Engineer: The target is a nucleotidyltransferase family protein from Caulobacter.

Target sequence: MTLDEALTKLRAAKPLLDRYGVARVGVFGSTARGEAGPDSDVDVLVEFAPEKHPGLDFFRLQDDLANVLASEIDLVTPDGLHRLVRDRVLREVAYA

Starting nanobody, numbered sequentially: EVQLVESGGGLVKPGGSLRLSCAASGFTIIGANMAWFRQAPGKEREFVSAIVGLFFLLYADSVKGRFTISRDNAKNSLYLQMNSLRAEDTAVYYCARVVRKVVSGRPTTEFYWGQGTLVTVSS

Predicted complex (target, then binder):
Amino acid sequence: MTLDEALTKLRAAKPLLDRYGVARVGVFGSTARGEAGPDSDVDVLVEFAPEKHPGLDFFRLQDDLANVLASEIDLVTPDGLHRLVRDRVLREVAYA
Amino acid sequence: EVQLVESGGGLVKPGGSLRLSCAASGFTIIGANMAWFRQAPGKEREFVSAIVGLFFLLYADSVKGRFTISRDNAKNSLYLQMNSLRAEDTAVYYCARVVRKVVSGRPTTEFYWGQGTLVTVSS
């Protein structure tokens, strides 16, 4: 999946993202760098609105976004990233 | 056969610390999605913490800054370090393997639970 395809599908999924309280969504990793192979997962970063807590909704959102992208995804939040990789991820993320 | 066996629960005073362990067998925990949940009497089972993939950690807001999830790949074990314990942390704590499957064309998350270990925080 190309970066442009992923971003287009994520933009179209705004009603779903709004139901989960997602303020922003982006793509990072190999898809964002143009290095994705045919079997690559799509790395997705979400920022929840300040009053939202992921809990079980994190896993439900991951399932729903995998369906939207018709691909396996790895879902993360900025504060859940290991600090050694956080800056790199935030530099490369392409927001929808 | 996949098995998850929790241990390390017990009675601890408020402000104390406790470390829970979860020994996994039948699969390797490296790269697996693993979680801790808890259930107080008369309440629904609630999320505590998770390791997702290799590097992503999640914590419930109520435990953030006090609890630390980790794993030891050599021992195939998941841990929950619980510091600054409060009475409201009293619960049965469950280790879980979180498995993503496609069922009838739909992405689905399934949980495989251990038997639980009781943590009591009381004066």

Analyst: All structures and binding changes here are computed predictions, unconfirmed by measurement.

Engineer: The first trial changes the binder's glycine 105 to leucine in CDR3, with no reliable starting pose to show contacts. Is binding increased, decreased or unchanged?

Analyst: Decreased, by prediction. The variant also lacks a reliable pose, so contacts cannot explain it. The starting design remains the incumbent.

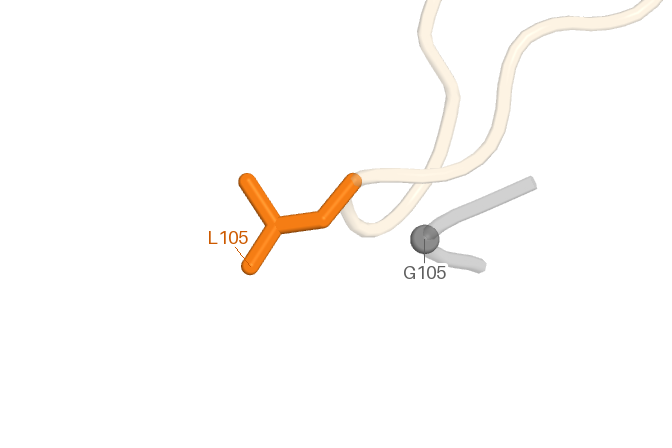
Glycine 105 to leucine, old residue gray and new orange, with no target residue (otherwise blue) near enough to draw. Only one of the repeated predictions is pictured each time, with dashes for its possible hydrogen bonds; the text goes by what most predictions agree on, which may be fewer bonds.

Engineer: Sort arginine 100 to lysine, in the same unplaced CDR3: stronger binder, weaker binder or no change?

Analyst: A stronger predicted binder, and the new incumbent. A pose emerges, with Lys100 forming a salt bridge to target Asp74 and a hydrogen bond to target Ile73's backbone. Lysine's compact charged tip probably suits that spot.

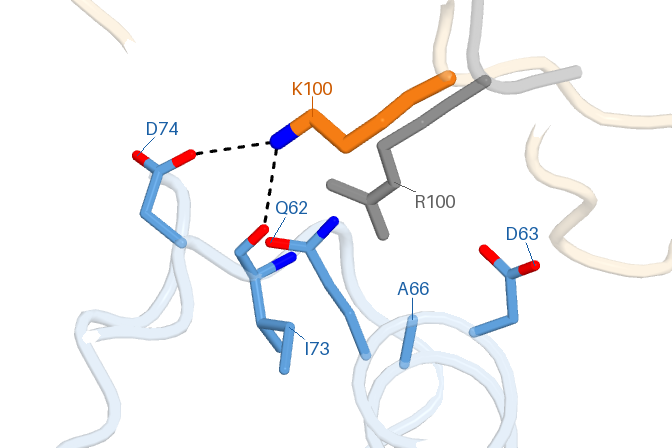
Arginine 100 to lysine, beside target Ile73 and Asp74.

Engineer: Judge leucine 57 to isoleucine with proline 107 to threonine. In CDR2, Leu57 shares a backbone hydrogen bond with target Gly80; in CDR3, Pro107 rests on target Asp63, Ala66 and Asn67. Does binding drop?

Analyst: Yes, predicted binding drops, and the pose becomes uncertain. Branching near the backbone or losing proline's rigidity might unsettle the loops, but neither change is isolated.

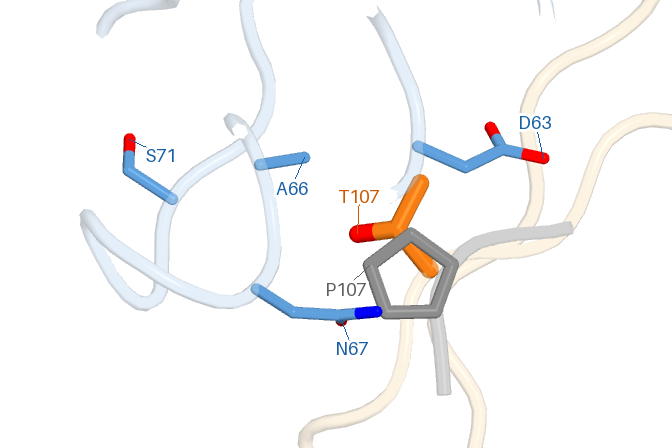
Proline 107 to threonine, near target Asp63, Ala66 and Asn67.

Engineer: Classify phenylalanine 56 to leucine in CDR2, where the ring touches target Val76 and Leu81.

Analyst: Predicted binding increases, making this the incumbent. Binder Leu56 keeps both contacts and adds target Phe58 and Gly80. Binder Val52 gains target Phe58 and Phe59, and binder Phe55 gains target Val85, though some packing and a salt bridge disappear elsewhere. The smaller side chain may let CDR2 settle closer.

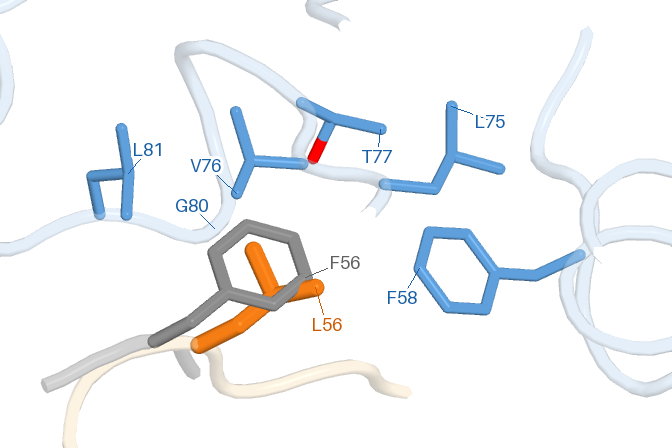
Phenylalanine 56 to leucine, among target Phe58, Val76, Gly80 and Leu81.

Engineer: Where does phenylalanine 55 to methionine fall? That CDR2 ring lies against target Val85.

Analyst: Among the weaker predicted binders. Methionine only grazes target Gly80 and His82, suggesting that a flexible chain covers this patch less well than a ring.

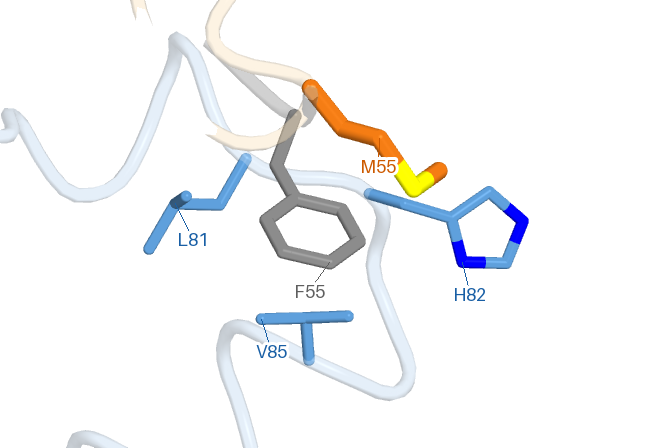
Phenylalanine 55 to methionine, near target Leu81, His82 and Val85.

Engineer: Take valine 52 to tyrosine, phenylalanine 55 to leucine, arginine 106 to threonine and threonine 109 to asparagine. Val52 touches target Phe58 and Phe59, Phe55 meets target Val85, and Arg106 has no lasting partner. Thr109 touches target Phe59 and hydrogen-bonds to target Asp63. Does binding drop?

Analyst: Yes, steeply in the prediction, leaving no dependable pose. Three contacting residues change together, so the blame cannot be assigned.

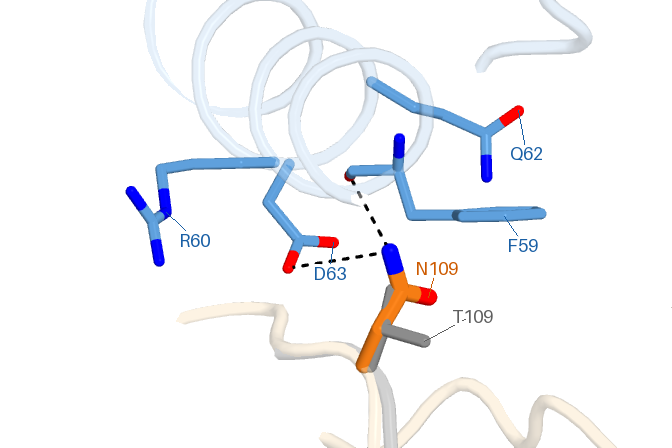
Threonine 109 to asparagine, near target Phe59 and Asp63.

Engineer: How do you classify phenylalanine 55 to asparagine, again at the contact with target Val85?

Analyst: Predicted binding is greatly decreased, with no trustworthy pose. A short polar amide probably cannot replace the ring's hydrophobic packing.

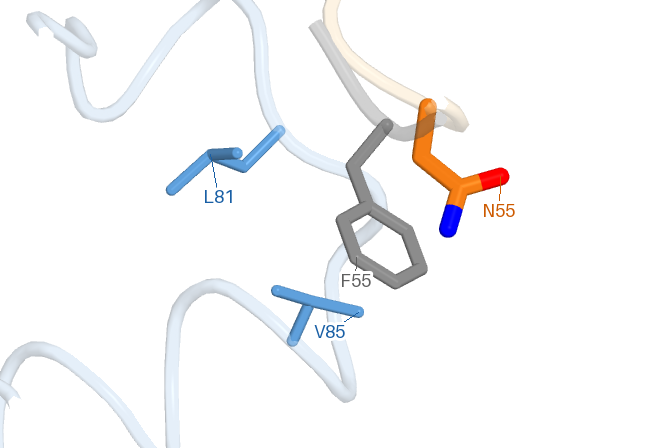
Phenylalanine 55 to asparagine, laid onto the earlier pose beside target Leu81 and Val85.

Engineer: Sort lysine 100 to arginine, a reversal at the residue holding target Asp74 and the Ile73 backbone.

Analyst: A much weaker predicted binder. Arginine keeps the backbone bond and touches target Gln62, but its salt bridge goes to target Glu72. Pairing with Asp74 seems to matter more than positive charge alone.

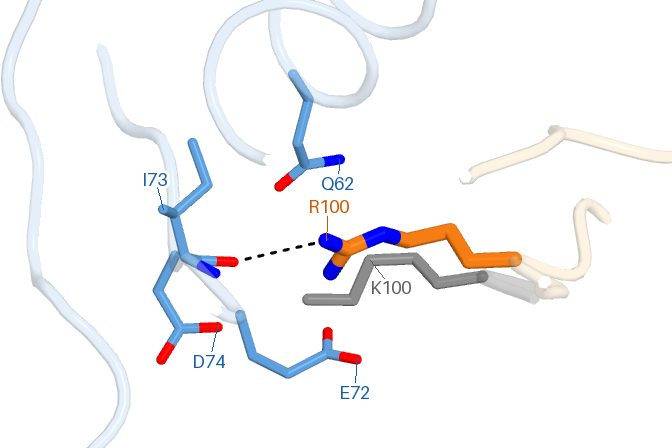
Lysine 100 to arginine, with target Gln62, Glu72, Ile73 and Asp74.

Engineer: Judge phenylalanine 55 to tyrosine, at the ring on target Val85. Does binding drop?

Analyst: No, it is predicted to hold about steady, so the incumbent stays. Tyrosine touches target Leu81 and Val85, and the retained ring probably preserves the packing.

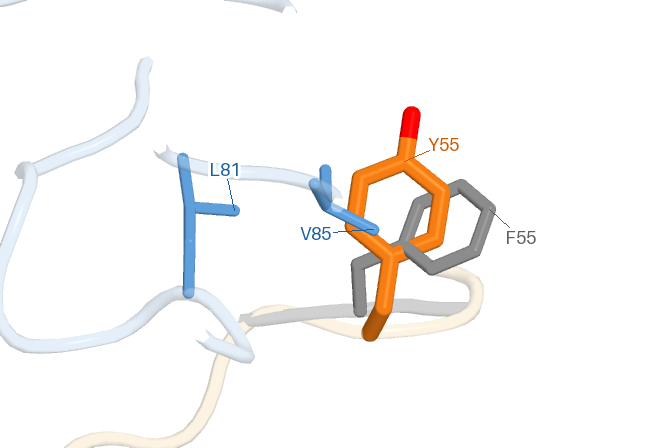
Phenylalanine 55 to tyrosine, beside target Leu81 and Val85.

Engineer: Classify leucine 58 to tyrosine. This CDR2 leucine leans on the target's Phe58.

Analyst: Computed binding decreases sharply, and no clear pose survives. The longer, rigid side chain may not fit there.

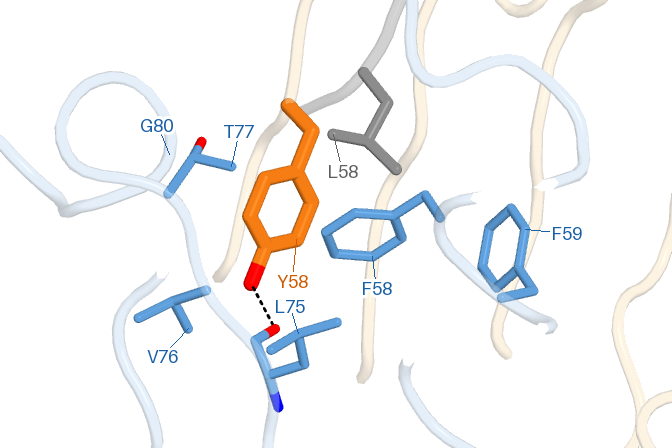
Leucine 58 to tyrosine, near target Phe58, Val76 and Thr77.

Engineer: Sort proline 107 to phenylalanine with threonine 108 to valine. Pro107 sits on the target helix at Asp63, Ala66 and Asn67, while Thr108 brushes Asp63.

Analyst: A stronger predicted binder, so both carry forward. Phe107 spans target Ala66, Asn67, Ala70, Ser71 and Glu72, with a backbone hydrogen bond to Asn67; Val108 still only brushes Asp63. Binder Lys100 adds a salt bridge to target Glu72, and binder Phe111 regains target Phe59. The ring's wider coverage may help, though the changes are not separated.

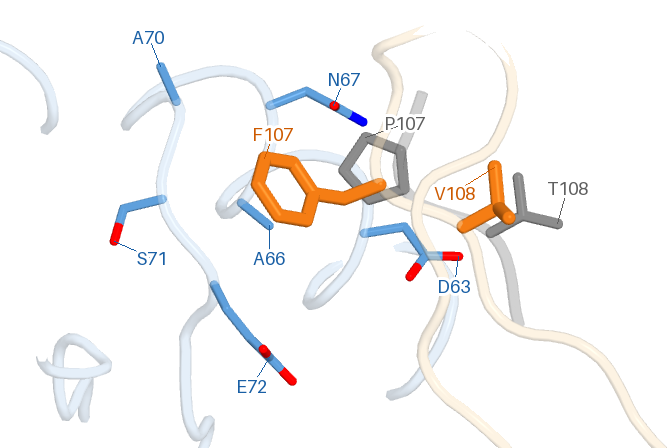
Proline 107 to phenylalanine and threonine 108 to valine, beside target Asp63, Ala66, Asn67 and Glu72.

Engineer: Consider isoleucine 30 to serine, asparagine 33 to threonine, phenylalanine 55 to tyrosine and valine 98 to alanine. The first two, in CDR1, lack stable contacts. Phe55 now touches target Leu81 and Val85, and CDR3's Val98 meets target Phe59. Does binding drop?

Analyst: No, predicted binding climbs, and all four enter the incumbent. Thr33 packs against target Phe59, which Ala98 now only skims. Ser30 stays unengaged, and Tyr55 keeps the ring's contacts. Repacking around Phe59 is a plausible reason, but no single change earns the credit.

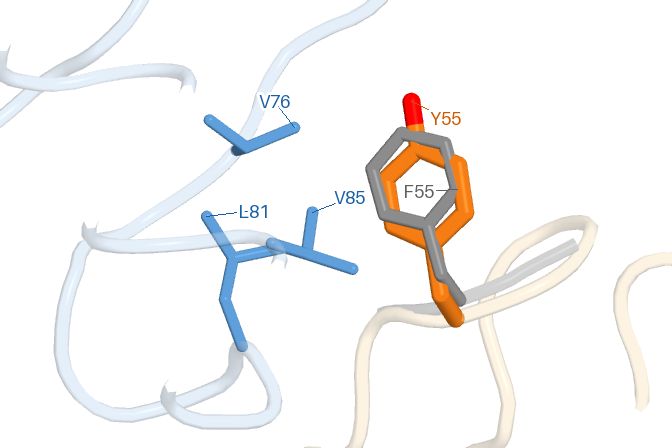
Phenylalanine 55 to tyrosine, with target Val76, Leu81 and Val85.

Engineer: Classify lysine 101 to glutamate, valine 103 to isoleucine, serine 104 to aspartate and glutamate 110 to valine together. None of these CDR3 residues consistently touches the target.

Analyst: Predicted binding is essentially unchanged, and the incumbent stays. The replacements make no lasting contacts either, which probably explains why the charge shifts matter so little.

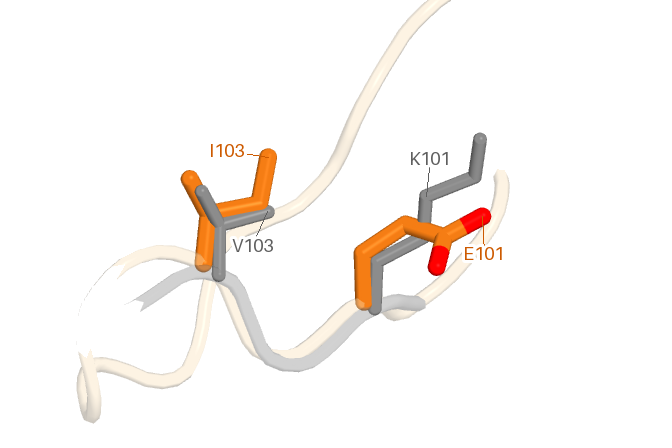
Lysine 101 to glutamate and valine 103 to isoleucine, with no target residue near enough to draw.

Engineer: Sort valine 52 to tyrosine on its own. The valine lies against target Phe58 and Phe59.

Analyst: A weaker binder, as modelled. Tyrosine keeps only Phe58, while binder Thr33, Tyr55 and Leu56 lose target Phe59, Leu81 and Phe58, respectively. Its bulk probably displaces its neighbours.

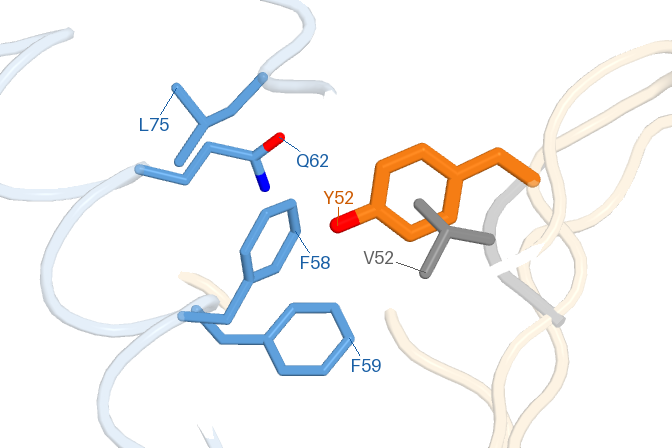
Valine 52 to tyrosine, beside target Phe58 and Phe59.

Engineer: Judge leucine 56 to phenylalanine, leucine 58 to phenylalanine, phenylalanine 107 to isoleucine and valine 108 to isoleucine. Binder Leu56 touches target Phe58, Val76, Gly80 and Leu81; Leu58 meets target Pro54 and Phe58. Phe107 covers the target patch from Ala66 to Glu72, and Val108 grazes target Asp63. Does binding drop?

Analyst: Yes, predicted binding falls far. Binder position 56 loses target Phe58, position 58 trades target Pro54 for Thr77, and Ile107 loses target Ala70, while Ile108 still grazes Asp63. Binder Tyr55 also loses both partners. Crowding in CDR2 may contribute, though the effects are entangled.

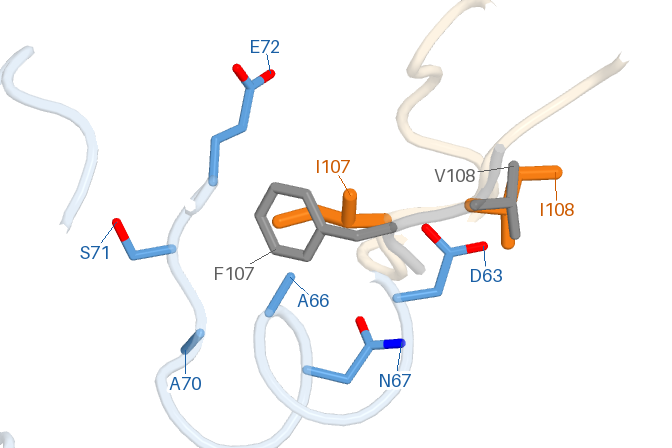
Phenylalanine 107 to isoleucine and valine 108 to isoleucine, near target Asp63, Ala66, Asn67 and Ala70.

Engineer: Classify leucine 58 to tryptophan with lysine 100 to leucine. Leu58 contacts target Pro54 and Phe58, and Lys100 engages target Glu72, Ile73 and Asp74.

Analyst: A large predicted decrease. Trp58 keeps only Pro54, and Leu100 touches Glu72 without lysine's hydrogen bond or salt bridge. Excess bulk and lost polar bonds could both contribute.

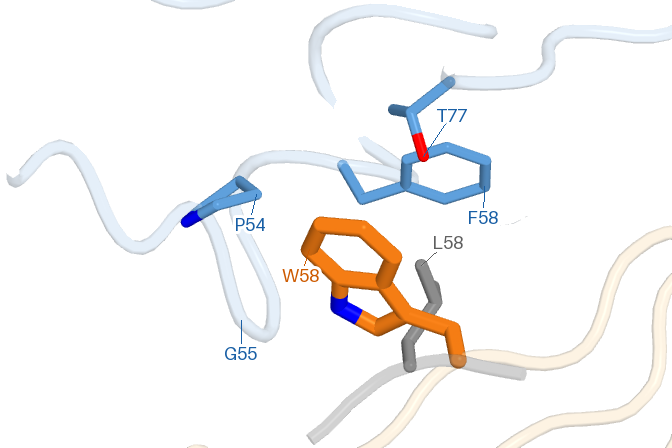
Leucine 58 to tryptophan, near target Pro54 and Phe58.

Engineer: Sort tyrosine 59 to arginine with lysine 100 to valine. CDR2's Tyr59 just reaches target Pro54, and Lys100 has those same partners.

Analyst: A weaker predicted binder. Arg59 finds no stable partner, and Val100 merely skims target Gln62. Losing lysine's bonds is a likely cause, though not isolated here.

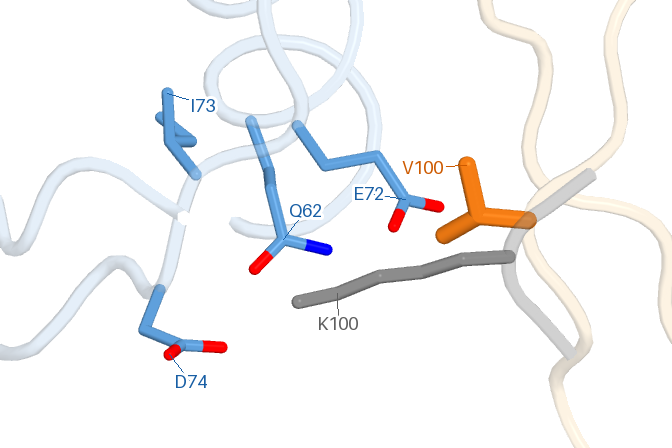
Lysine 100 to valine, near target Gln62, Ile73 and Asp74.

Engineer: Which design is best overall?

Analyst: The incumbent, carrying Ser30, Thr33, Tyr55, Leu56, Ala98, Lys100, Phe107 and Val108. It is predicted to bind far better than the start, with a confidently modelled interface.

Its sequence: EVQLVESGGGLVKPGGSLRLSCAASGFTISGATMAWFRQAPGKEREFVSAIVGLYLLLYADSVKGRFTISRDNAKNSLYLQMNSLRAEDTAVYYCARAVKKVVSGRFVTEFYWGQGTLVTVSS

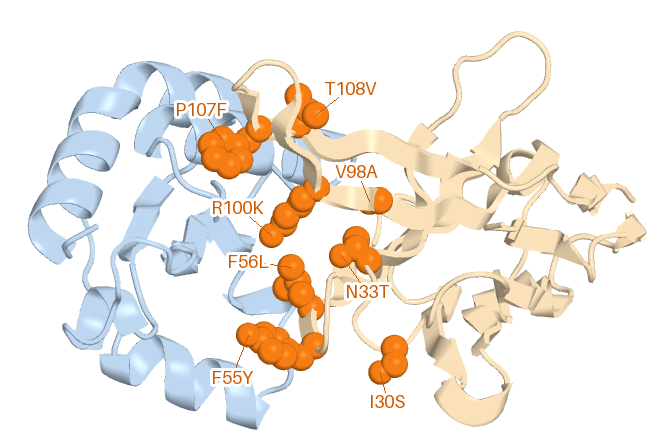
The final complex, target pale blue and binder pale orange, with side chains that differ from the start as orange spheres.

Engineer: What does this target want from a binder?

Analyst: The predictions favor lysine at binder position 100, pairing with target Asp74 and the Ile73 backbone. Around target Phe58, they favor modest aliphatic side chains, the binder's Val52, Leu56 and Leu58. Binder position 55 does best with phenylalanine or tyrosine against target Leu81 and Val85.

Less directly supported are the binder's broad Phe107 ring near target Ala66 and Asn67, its Thr109 hydrogen bonds to target Asp63, its Thr33 against target Phe59, and its Leu57 backbone bond to target Gly80.

The predictions argue against aromatic bulk at binder positions 52, 56 and 58, giving up the ring at 55, and replacing Lys100, even with arginine.